Tuning a nanobody against a Clostridium DUF2508 protein

The target is a DUF2508 family protein from Clostridium, possibly a single domain of it: MSESVITFEFTKKQLKQIKKDILEGIDKALADMEAAESFFQNTTDSKLIEVAIFYKQAAVTRYEYLLTMAKQYDISITAKDLINKNSIQAYYNI

The starting binder is a nanobody: QVQLVESGGGLVQPGGSLRLSCAASGFTVSTSDLSWVRQAPGEGFEWVSSIRPYLGPIDGDSAKGRFTTSRDDAKNTLYLQMSNLQPEDTGVYYCATTTTFGRHLVLLSWGQGTQVTVSS

This is the structural model for those sequences.
């Protein structure tokens, strides 16, 4: 009988906003990776070094998850998207 | 067991405000794709908003800047703050687990709902 799967189709405007949100999340994750690397390079305490390693790993995993979300929404993310959305002044090399 | 319990509905006059709550158990709100949907009598479901891990909310057409979706990770609870309510906002509001498949939001499970009635 009725298989009542309830769905809502995203509009183009909603998909554009979802892409924007994902790119902003990626920018945050990249910034957190840079911060974790800086913390790692500037601490000598072995327990704090361990904290920095896990913090970076969490940020990397969050970045990878956000790429997976883009795939779930069927949204293409290109290298141009990442370059054009990053704040170059806030970006540090990790 | 997964459970969603909506509360906070009631009778308000046009222009009024309500805050709905959705207490979740059996899963973690902060790592879940969650949505508010509503249903007026004799109508199908209408998507109000969604919230996803690490992202802010995304609104359906009915929210139109009047509704704010949020969560409290410590309380494992989803919220919908509604303002400037109008009679067409009347209905049963559900908190739902959802997923995405291509360009579609798909409803998986939902609670019992909470009634919102906007009338003079």
């Amino acid at each position: 009988m009725s298989e009542s799967v309830i769905t809502f189709e995203f509009t183009k405007k909603q998909l554009k906003q979802i892409k924007k949100d994902i790119l902003e999340g990626i920018d945050k994750a990249l910034a957190d990776m840079e911060a974790a690397e800086s913390f790692f390079q500037n601490t000598t305490d072995s327990k704090l070094i361990e904290v920095a390693i896990f913090y970076k790993q969490a940020a990397v995993t969050r970045y990878e998850y956000l790429l997976t979300m883009a795939k779930q929404y069927d949204i293409s993310i290109t290298a141009k998207d990442l370059i054009n959305k990053n704040s170059i002044q806030a970006y540090y090399n990790i | 067991q997964v459970q969603l319990v909506e509360s906070g509905g009631g009778l308000v006059q046009p222009g009024g405000s309500l805050r709905l709550s959705c207490a979740a158990s059996g899963f973690t709100v902060s790592t879940s794709d969650l949505s508010w949907v509503r249903q007026a009598p004799g109508e199908g479901f209408e998507w109000v908003s969604s919230i996803r891990p690490y992202l802010g909310p995304i609104d359906g057409d009915s929210a139109k800047g009047r509704f704010t979706t949020s969560r409290d990770d410590a309380k494992n609870t989803l919220y919908l703050q509604m303002s400037n309510l109008q009679p067409e906002d009347t209905g049963v509001y559900y908190c739902a687990t959802t997923t995405t498949f291509g360009r579609h939001l798909v409803l998986l499970s939902w609670g019992q709902g909470t009634q919102v009635t906007v009338s003079s």

The site has two parts. Near the target's N-terminus, Ile6 to Phe10 form an extended stretch that pairs with the nanobody's CDR3 through backbone hydrogen bonds, while framework residues cover Ile6 and Phe8. Beside it, a helical surface that includes target Ile18, Asp21, Tyr65, Met69 and Tyr73 meets CDR2. Residues are numbered sequentially along each chain, without an antibody scheme.

Every structure and outcome here is a computer prediction, and none comes from an experiment. Each mutant is compared with the parent sequence, meaning the best design so far. All mutations are in the binder.

Q: What does T100V+F101L do in CDR3?

A: Binder Thr100 rests on target Tyr73, and Phe101 only grazes target Gln72. The mutant scores above the starting design and becomes the parent sequence. Val100 touches target Phe10 and Gln72 as well as Tyr73, while Leu101 stays peripheral. Trading a hydroxyl for a methyl plausibly suits this aromatic patch, though neither mutation is tested alone.

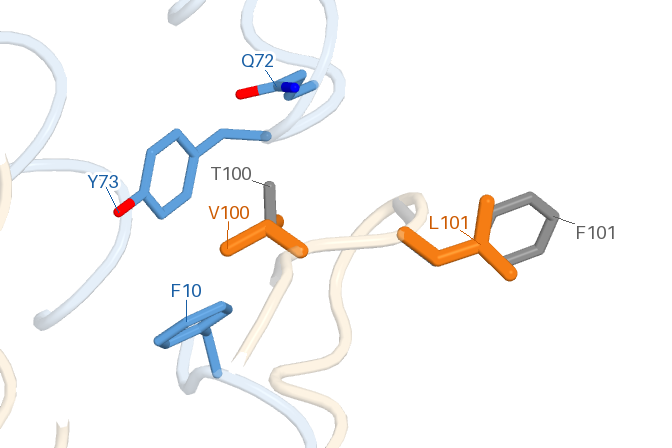
T100V+F101L beside target Phe10, Gln72 and Tyr73, with old side chains gray, new ones orange and target residues blue. Here and below, any dashes link polar atoms that lie close in one sampled model; the text goes by what most predictions agree on, which may be fewer bonds.

Q: How does R103S+L105F compare?

A: Binder Arg103 lies against target Leu15, and Leu105 against target Phe8 and Phe10. Their backbones bond to Phe10 and Phe8, respectively. The result is about level with the parent sequence, which stays. Ser103 gives up Leu15 but hydrogen-bonds to target Glu9, and Phe105 covers the same rings as leucine. Both backbone bonds survive, which may be why little changes.

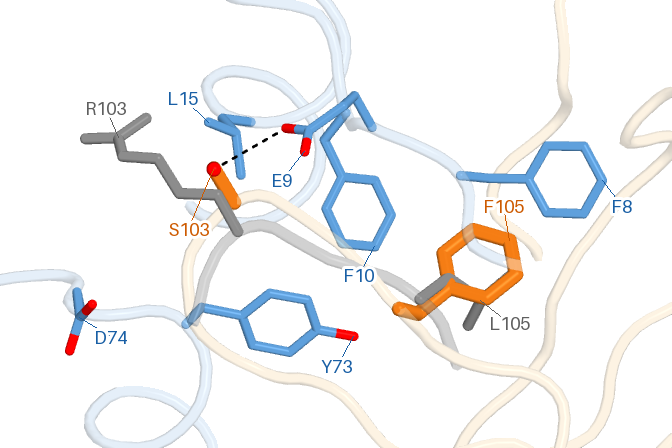
R103S+L105F with target Phe8, Glu9, Phe10 and Leu15.

Q: What happens with V100Q+H104L?

A: Binder Val100 sits among target Phe10, Gln72 and Tyr73, and His104 lies across target Thr7 and Glu9. This pair scores below the parent sequence. Gln100 keeps Phe10 and hydrogen-bonds to Tyr73 but loses Gln72, while Leu104 reaches only Glu9. A flexible amide may fit the aromatic patch less well than valine, or leucine may be a poor partner for the strand's polar face.

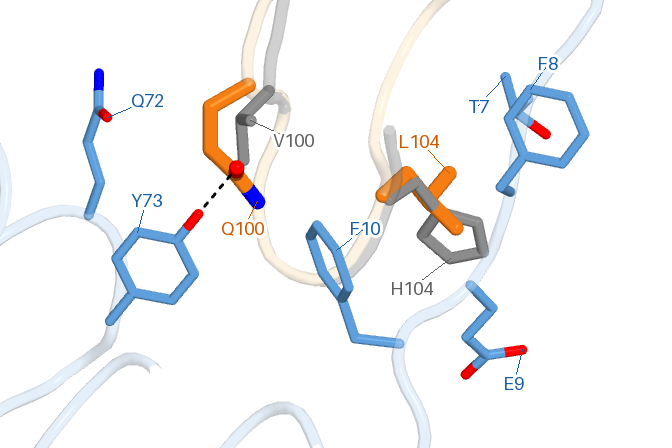
V100Q+H104L near target Thr7, Glu9, Phe10, Gln72 and Tyr73.

Q: Where does R103P+L105F land?

A: The binder again gives up Arg103, which touches target Leu15, and Leu105, which touches target Phe8 and Phe10. There is no real change, so the parent sequence stands. Pro103 loses Leu15 yet keeps the backbone bond to Phe10, and Phe105 retains leucine's contacts. Proline has no amide hydrogen to donate, so position 103 presumably bonds through its carbonyl, with the side chain mattering less.

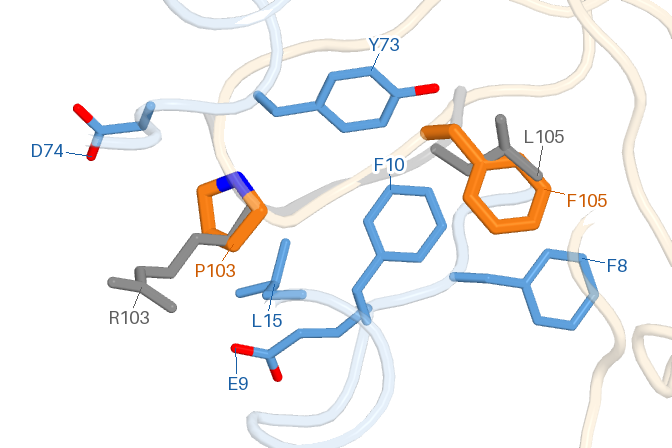
R103P+L105F alongside target Phe8, Phe10 and Leu15.

Q: What about L55Y+H104I?

A: In CDR2, binder Leu55 nestles against target Asp21, Ile22 and Met69, while His104 in CDR3 covers target Thr7 and Glu9. The mutant scores below the parent sequence. Tyr55 adds target Leu66 and hydrogen bonds to the backbone of Asp21 and Ile22, and Ile104 keeps histidine's partners. These contacts do not explain the drop, although both mutants with an aliphatic residue at 104 have now lost ground.

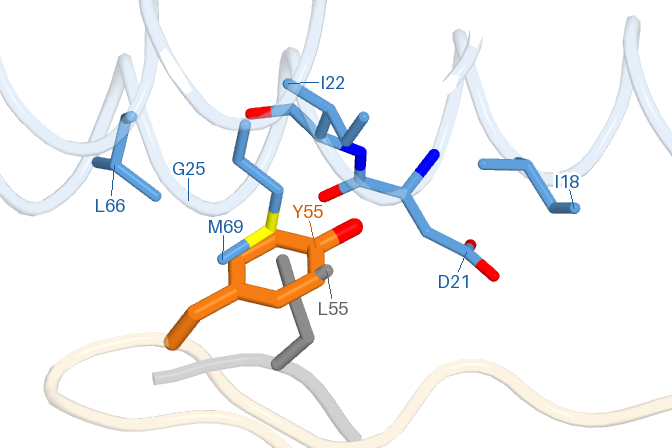
L55Y among target Asp21, Ile22, Leu66 and Met69.

Q: How does CDR2 respond to R52T+I58V?

A: Binder Arg52 stretches along target Met69 and Tyr73 and hydrogen-bonds to Gln72. Binder Ile58 touches target Ile18. With both shortened, the design scores below the parent sequence. Val58 still meets Ile18, but Thr52 keeps only Met69. The loss of arginine's reach and polar tip is a likely cause, though valine may contribute.

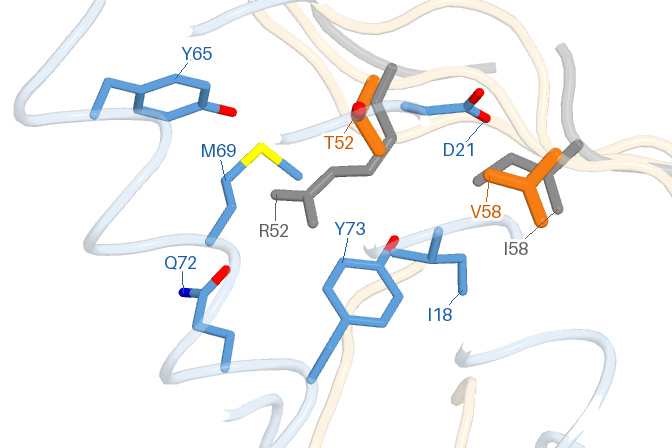
R52T+I58V with target Ile18, Met69, Gln72 and Tyr73.

Q: And to R52F+L55I?

A: This replaces binder Arg52, with its links to target Met69, Gln72 and Tyr73, and Leu55, which meets target Asp21, Ile22 and Met69. It also scores below the parent sequence. Ile55 preserves leucine's contacts, whereas Phe52 touches only Tyr73. A ring supplies bulk but cannot make arginine's hydrogen bond, so suspicion again falls on position 52.

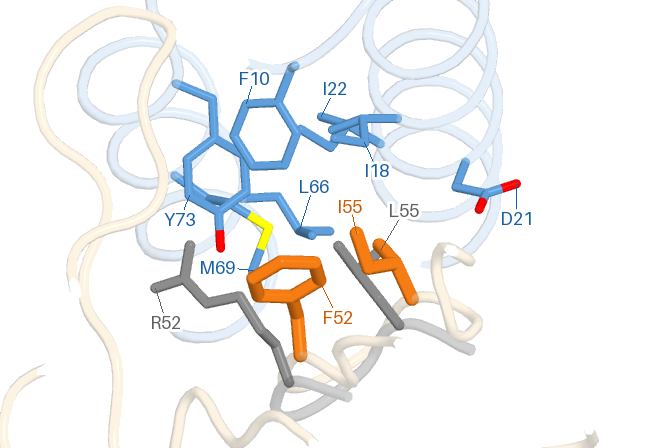
R52F+L55I beside target Asp21, Ile22, Met69 and Tyr73.

Q: What comes of I58F+L107I?

A: Binder Ile58 contacts target Ile18. Binder Leu107 leans on target Ile6 and Phe8 and shares a backbone bond with Ile6. The mutant roughly ties with the parent sequence and is not kept. Phe58 spreads onto target Phe10, Gln14 and Gln17, and Ile107 does everything leucine did. Binder Trp47 loses Gln14 and Val100 loses Gln72, so gains and losses may cancel.

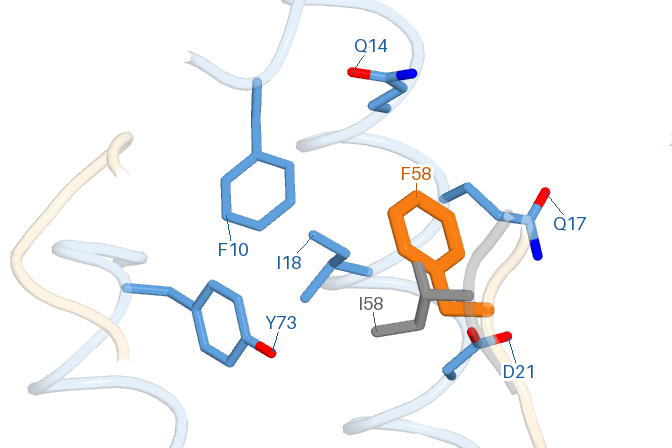
I58F against target Phe10, Gln14, Gln17 and Ile18.

Q: What is the effect of P53A+L107N?

A: Binder Pro53 sits on target Tyr65, and Leu107 on target Ile6 and Phe8. Here the design scores far below the parent sequence. Ala53 hardly reaches Tyr65, and Asn107 keeps its backbone bond but loses the side-chain packing. Binder Arg52 also shifts from target Met69 and Tyr73 toward Asp21. A polar amide probably suits Ile6 and Phe8 badly, and removing proline may loosen CDR2 as well.

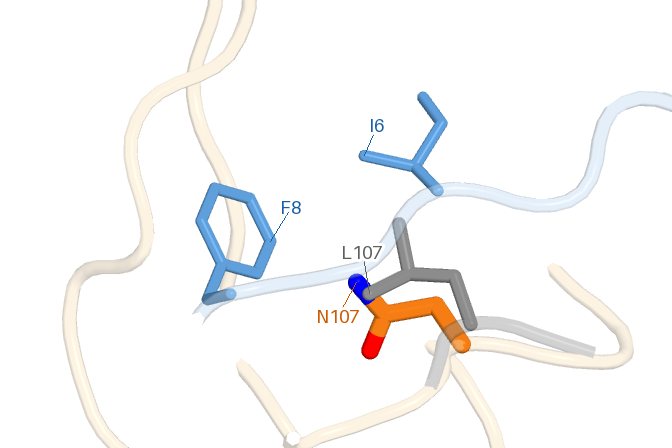
L107N next to target Ile6 and Phe8.

Q: How does V100N+L105P fare?

A: Binder Val100 contacts target Phe10, Gln72 and Tyr73, while Leu105 covers target Phe8 and Phe10 and bonds to the Phe8 backbone. The mutant scores far below the parent sequence. No reliable bound arrangement emerges, so there are no new contacts to read. Proline in the middle of the paired strand could break its hydrogen bonding, and asparagine puts a polar group where valine met aromatic rings.

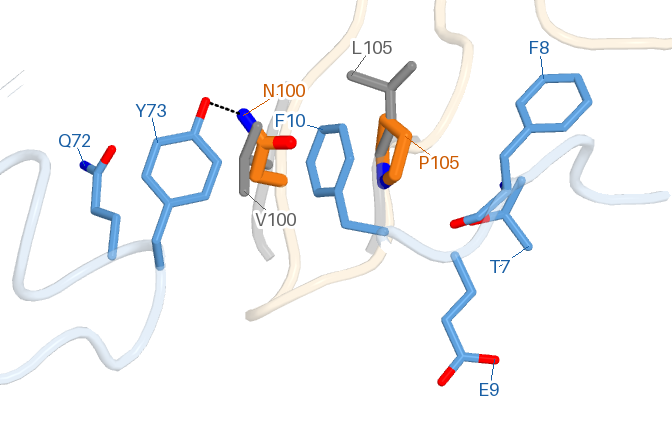
V100N+L105P with target Phe8, Phe10, Gln72 and Tyr73.

Q: What does R52L+L105F give?

A: Binder Arg52 engages target Met69, Gln72 and Tyr73, and Leu105 engages target Phe8 and Phe10. This combination falls far below the parent sequence, and its placement on the target is uncertain. L105F was tolerated alongside both mutations at 103, which makes R52L the likelier culprit. That fits the declines seen with threonine and phenylalanine at 52.

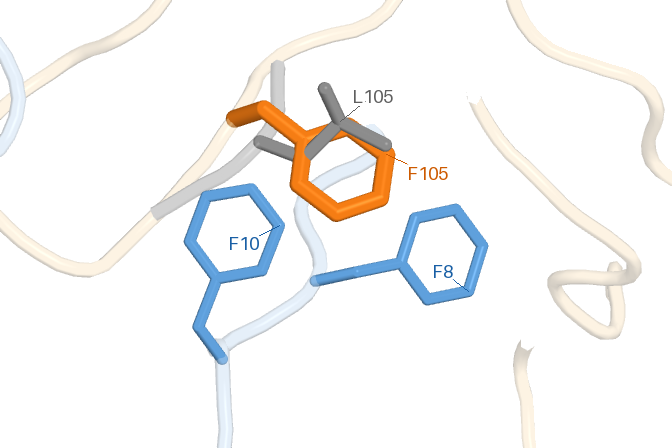
L105F beside target Phe8 and Phe10.

Q: What happens with L105Y+L107D?

A: These two binder leucines share target Phe8, with Leu105 also touching Phe10 and Leu107 touching Ile6. The pair scores far below the parent sequence, and the prediction settles on no convincing complex. Aspartate would press a charge against hydrophobic side chains, which is usually costly. Tyrosine's hydroxyl may add to the trouble.

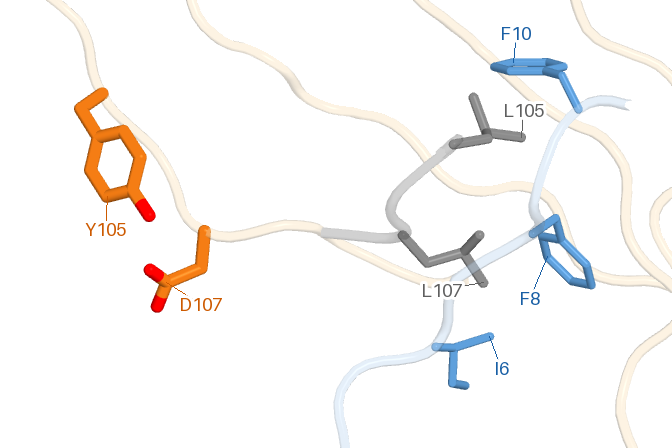
L105Y+L107D laid onto the parent sequence's pose, with target Ile6, Phe8 and Phe10.

Q: How about G102T+L107D?

A: Binder Gly102 only skims target Gln72, Tyr73 and Asp74, while Leu107 lies on target Ile6 and Phe8. Once more the mutant scores far below the parent sequence, with no dependable docking. Asp107 is common to this mutant and the previous one, strengthening the case against a charge there. Threonine could also strain a loop shape that relies on glycine.

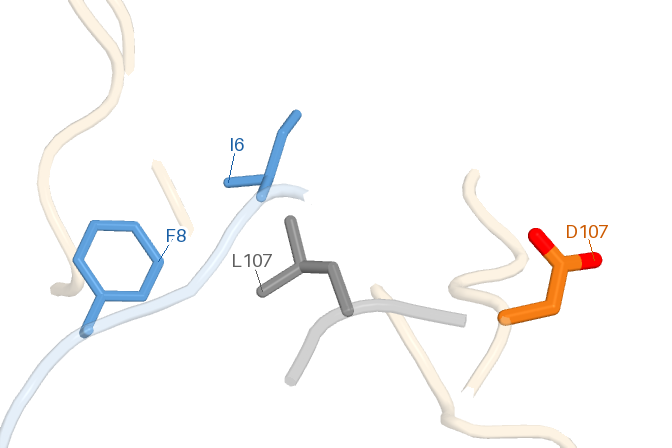
L107D laid onto the parent sequence's pose, near target Ile6 and Phe8.

Q: Where does V106A+L107F come out?

A: Binder Val106 rests on target Thr7, and its neighbor Leu107 on target Ile6 and Phe8. The mutant comes out below the parent sequence. Ala106 merely brushes target Val5, Ile6 and Thr7. Phe107 keeps its packing and backbone bond with Ile6 but misses Phe8. Both changes seem to thin the packing along the strand, and their effects cannot be separated.

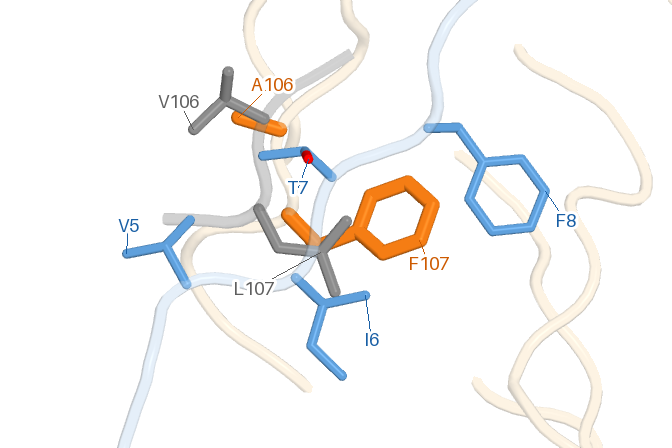
V106A+L107F along target Val5, Ile6, Thr7 and Phe8.

Q: What does I58L+H104Y do?

A: Binder Ile58 touches target Ile18, and His104 spans target Thr7 and Glu9. This mutant scores above the parent sequence and replaces it. Leu58 adds target Phe10 and Gln17, while Tyr104 lies on Glu9. Elsewhere, binder Arg52 trades its packing on Met69 and Tyr73 for a salt bridge with target Asp21, Leu55 loses Met69, and Val100 gains a backbone bond to Gln72. Leucine may fit the helix better, and tyrosine keeps a polar ring over the strand, but the credit cannot be divided.

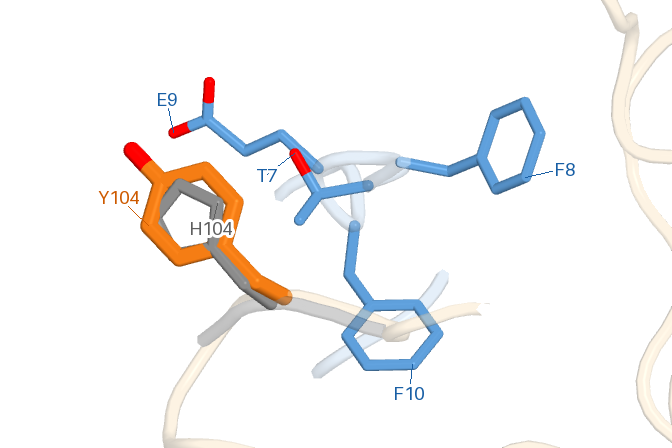
H104Y over target Thr7, Phe8, Glu9 and Phe10.

Q: How does P57T+L101R compare with the new parent sequence?

A: Both binder residues sit at the rim, Pro57 just reaching target Asp21 and Leu101 just reaching target Gln72. The mutant scores above the parent sequence, and both mutations carry forward. Thr57 and Arg101 are equally peripheral, and binder Val100 loses its backbone bond to Gln72, so the contacts do not account for the gain. Polar side chains may simply suit these edge positions.

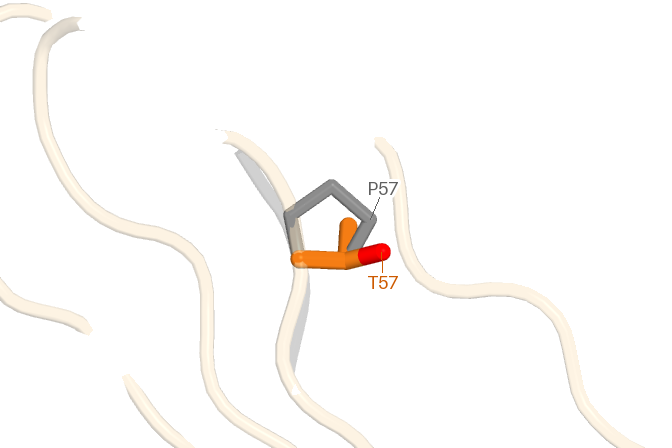
P57T, with no target residue close enough to be drawn.

Q: What is the effect of Y54F+T98S?

A: Binder Tyr54 lies against target Arg62 and Tyr65, while Thr98 has no consistent contact with the target. The mutant scores about the same as the parent sequence, which is retained. Phe54 keeps both partners, Ser98 remains out of contact, and binder Val100 regains its backbone bond to Gln72. At 54, the ring appears to matter more than the hydroxyl.

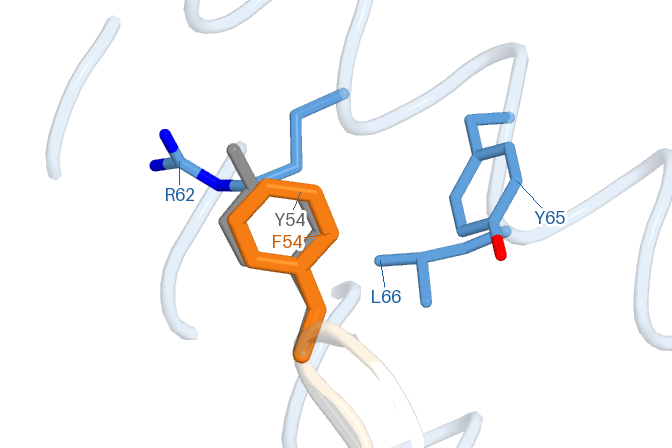
Y54F against target Arg62, Tyr65 and Leu66.

The best design overall carries P57T+I58L+T100V+F101R+H104Y and scores far above the start, with a moderately confident predicted interface: QVQLVESGGGLVQPGGSLRLSCAASGFTVSTSDLSWVRQAPGEGFEWVSSIRPYLGTLDGDSAKGRFTTSRDDAKNTLYLQMSNLQPEDTGVYYCATTTVRGRYLVLLSWGQGTQVTVSS

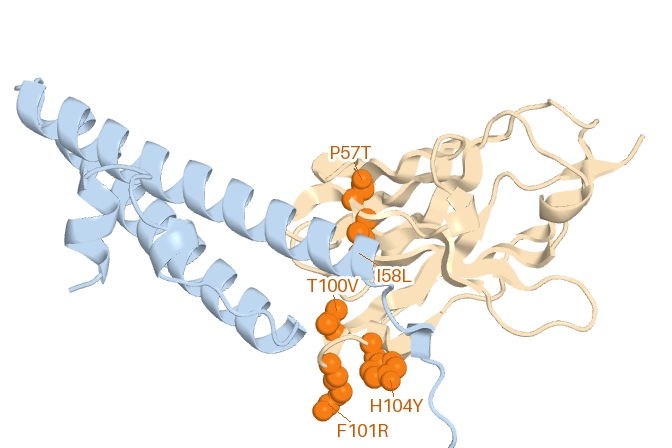
The whole final complex, with the target pale blue, the binder pale orange and side chains that differ from the start as orange spheres.

For this target, the predictions favor a CDR3 that pairs backbone to backbone with target Ile6, Phe8 and Phe10, through binder positions 107, 105 and 103. Hydrophobic side chains complete the fit: leucine or isoleucine at 107, leucine or phenylalanine at 105, valine at 100 and 106, and framework Val37, Phe45, Trp47 and Trp110. Tyrosine at 104 covers target Thr7 and Glu9 in the best design. Position 103 is more forgiving, although its arginine ends up in a salt bridge with Glu9.

On the helices, the predictions favor binder Arg52, which in the final model bonds to target Asp21 and Tyr73. Around it they favor an aromatic ring at 54 against target Arg62 and Tyr65, and leucines at 55 and 58 against target Ile22 and Ile18. The rim positions 57 and 101 accept polar residues.

The changes to avoid, all inferred from paired mutations, are replacing Arg52, putting a polar or charged residue at 107, and placing proline at 105. Amides at 100, aliphatic residues at 104 and alanine at 53 or 106 also appear only in mutants that score lower.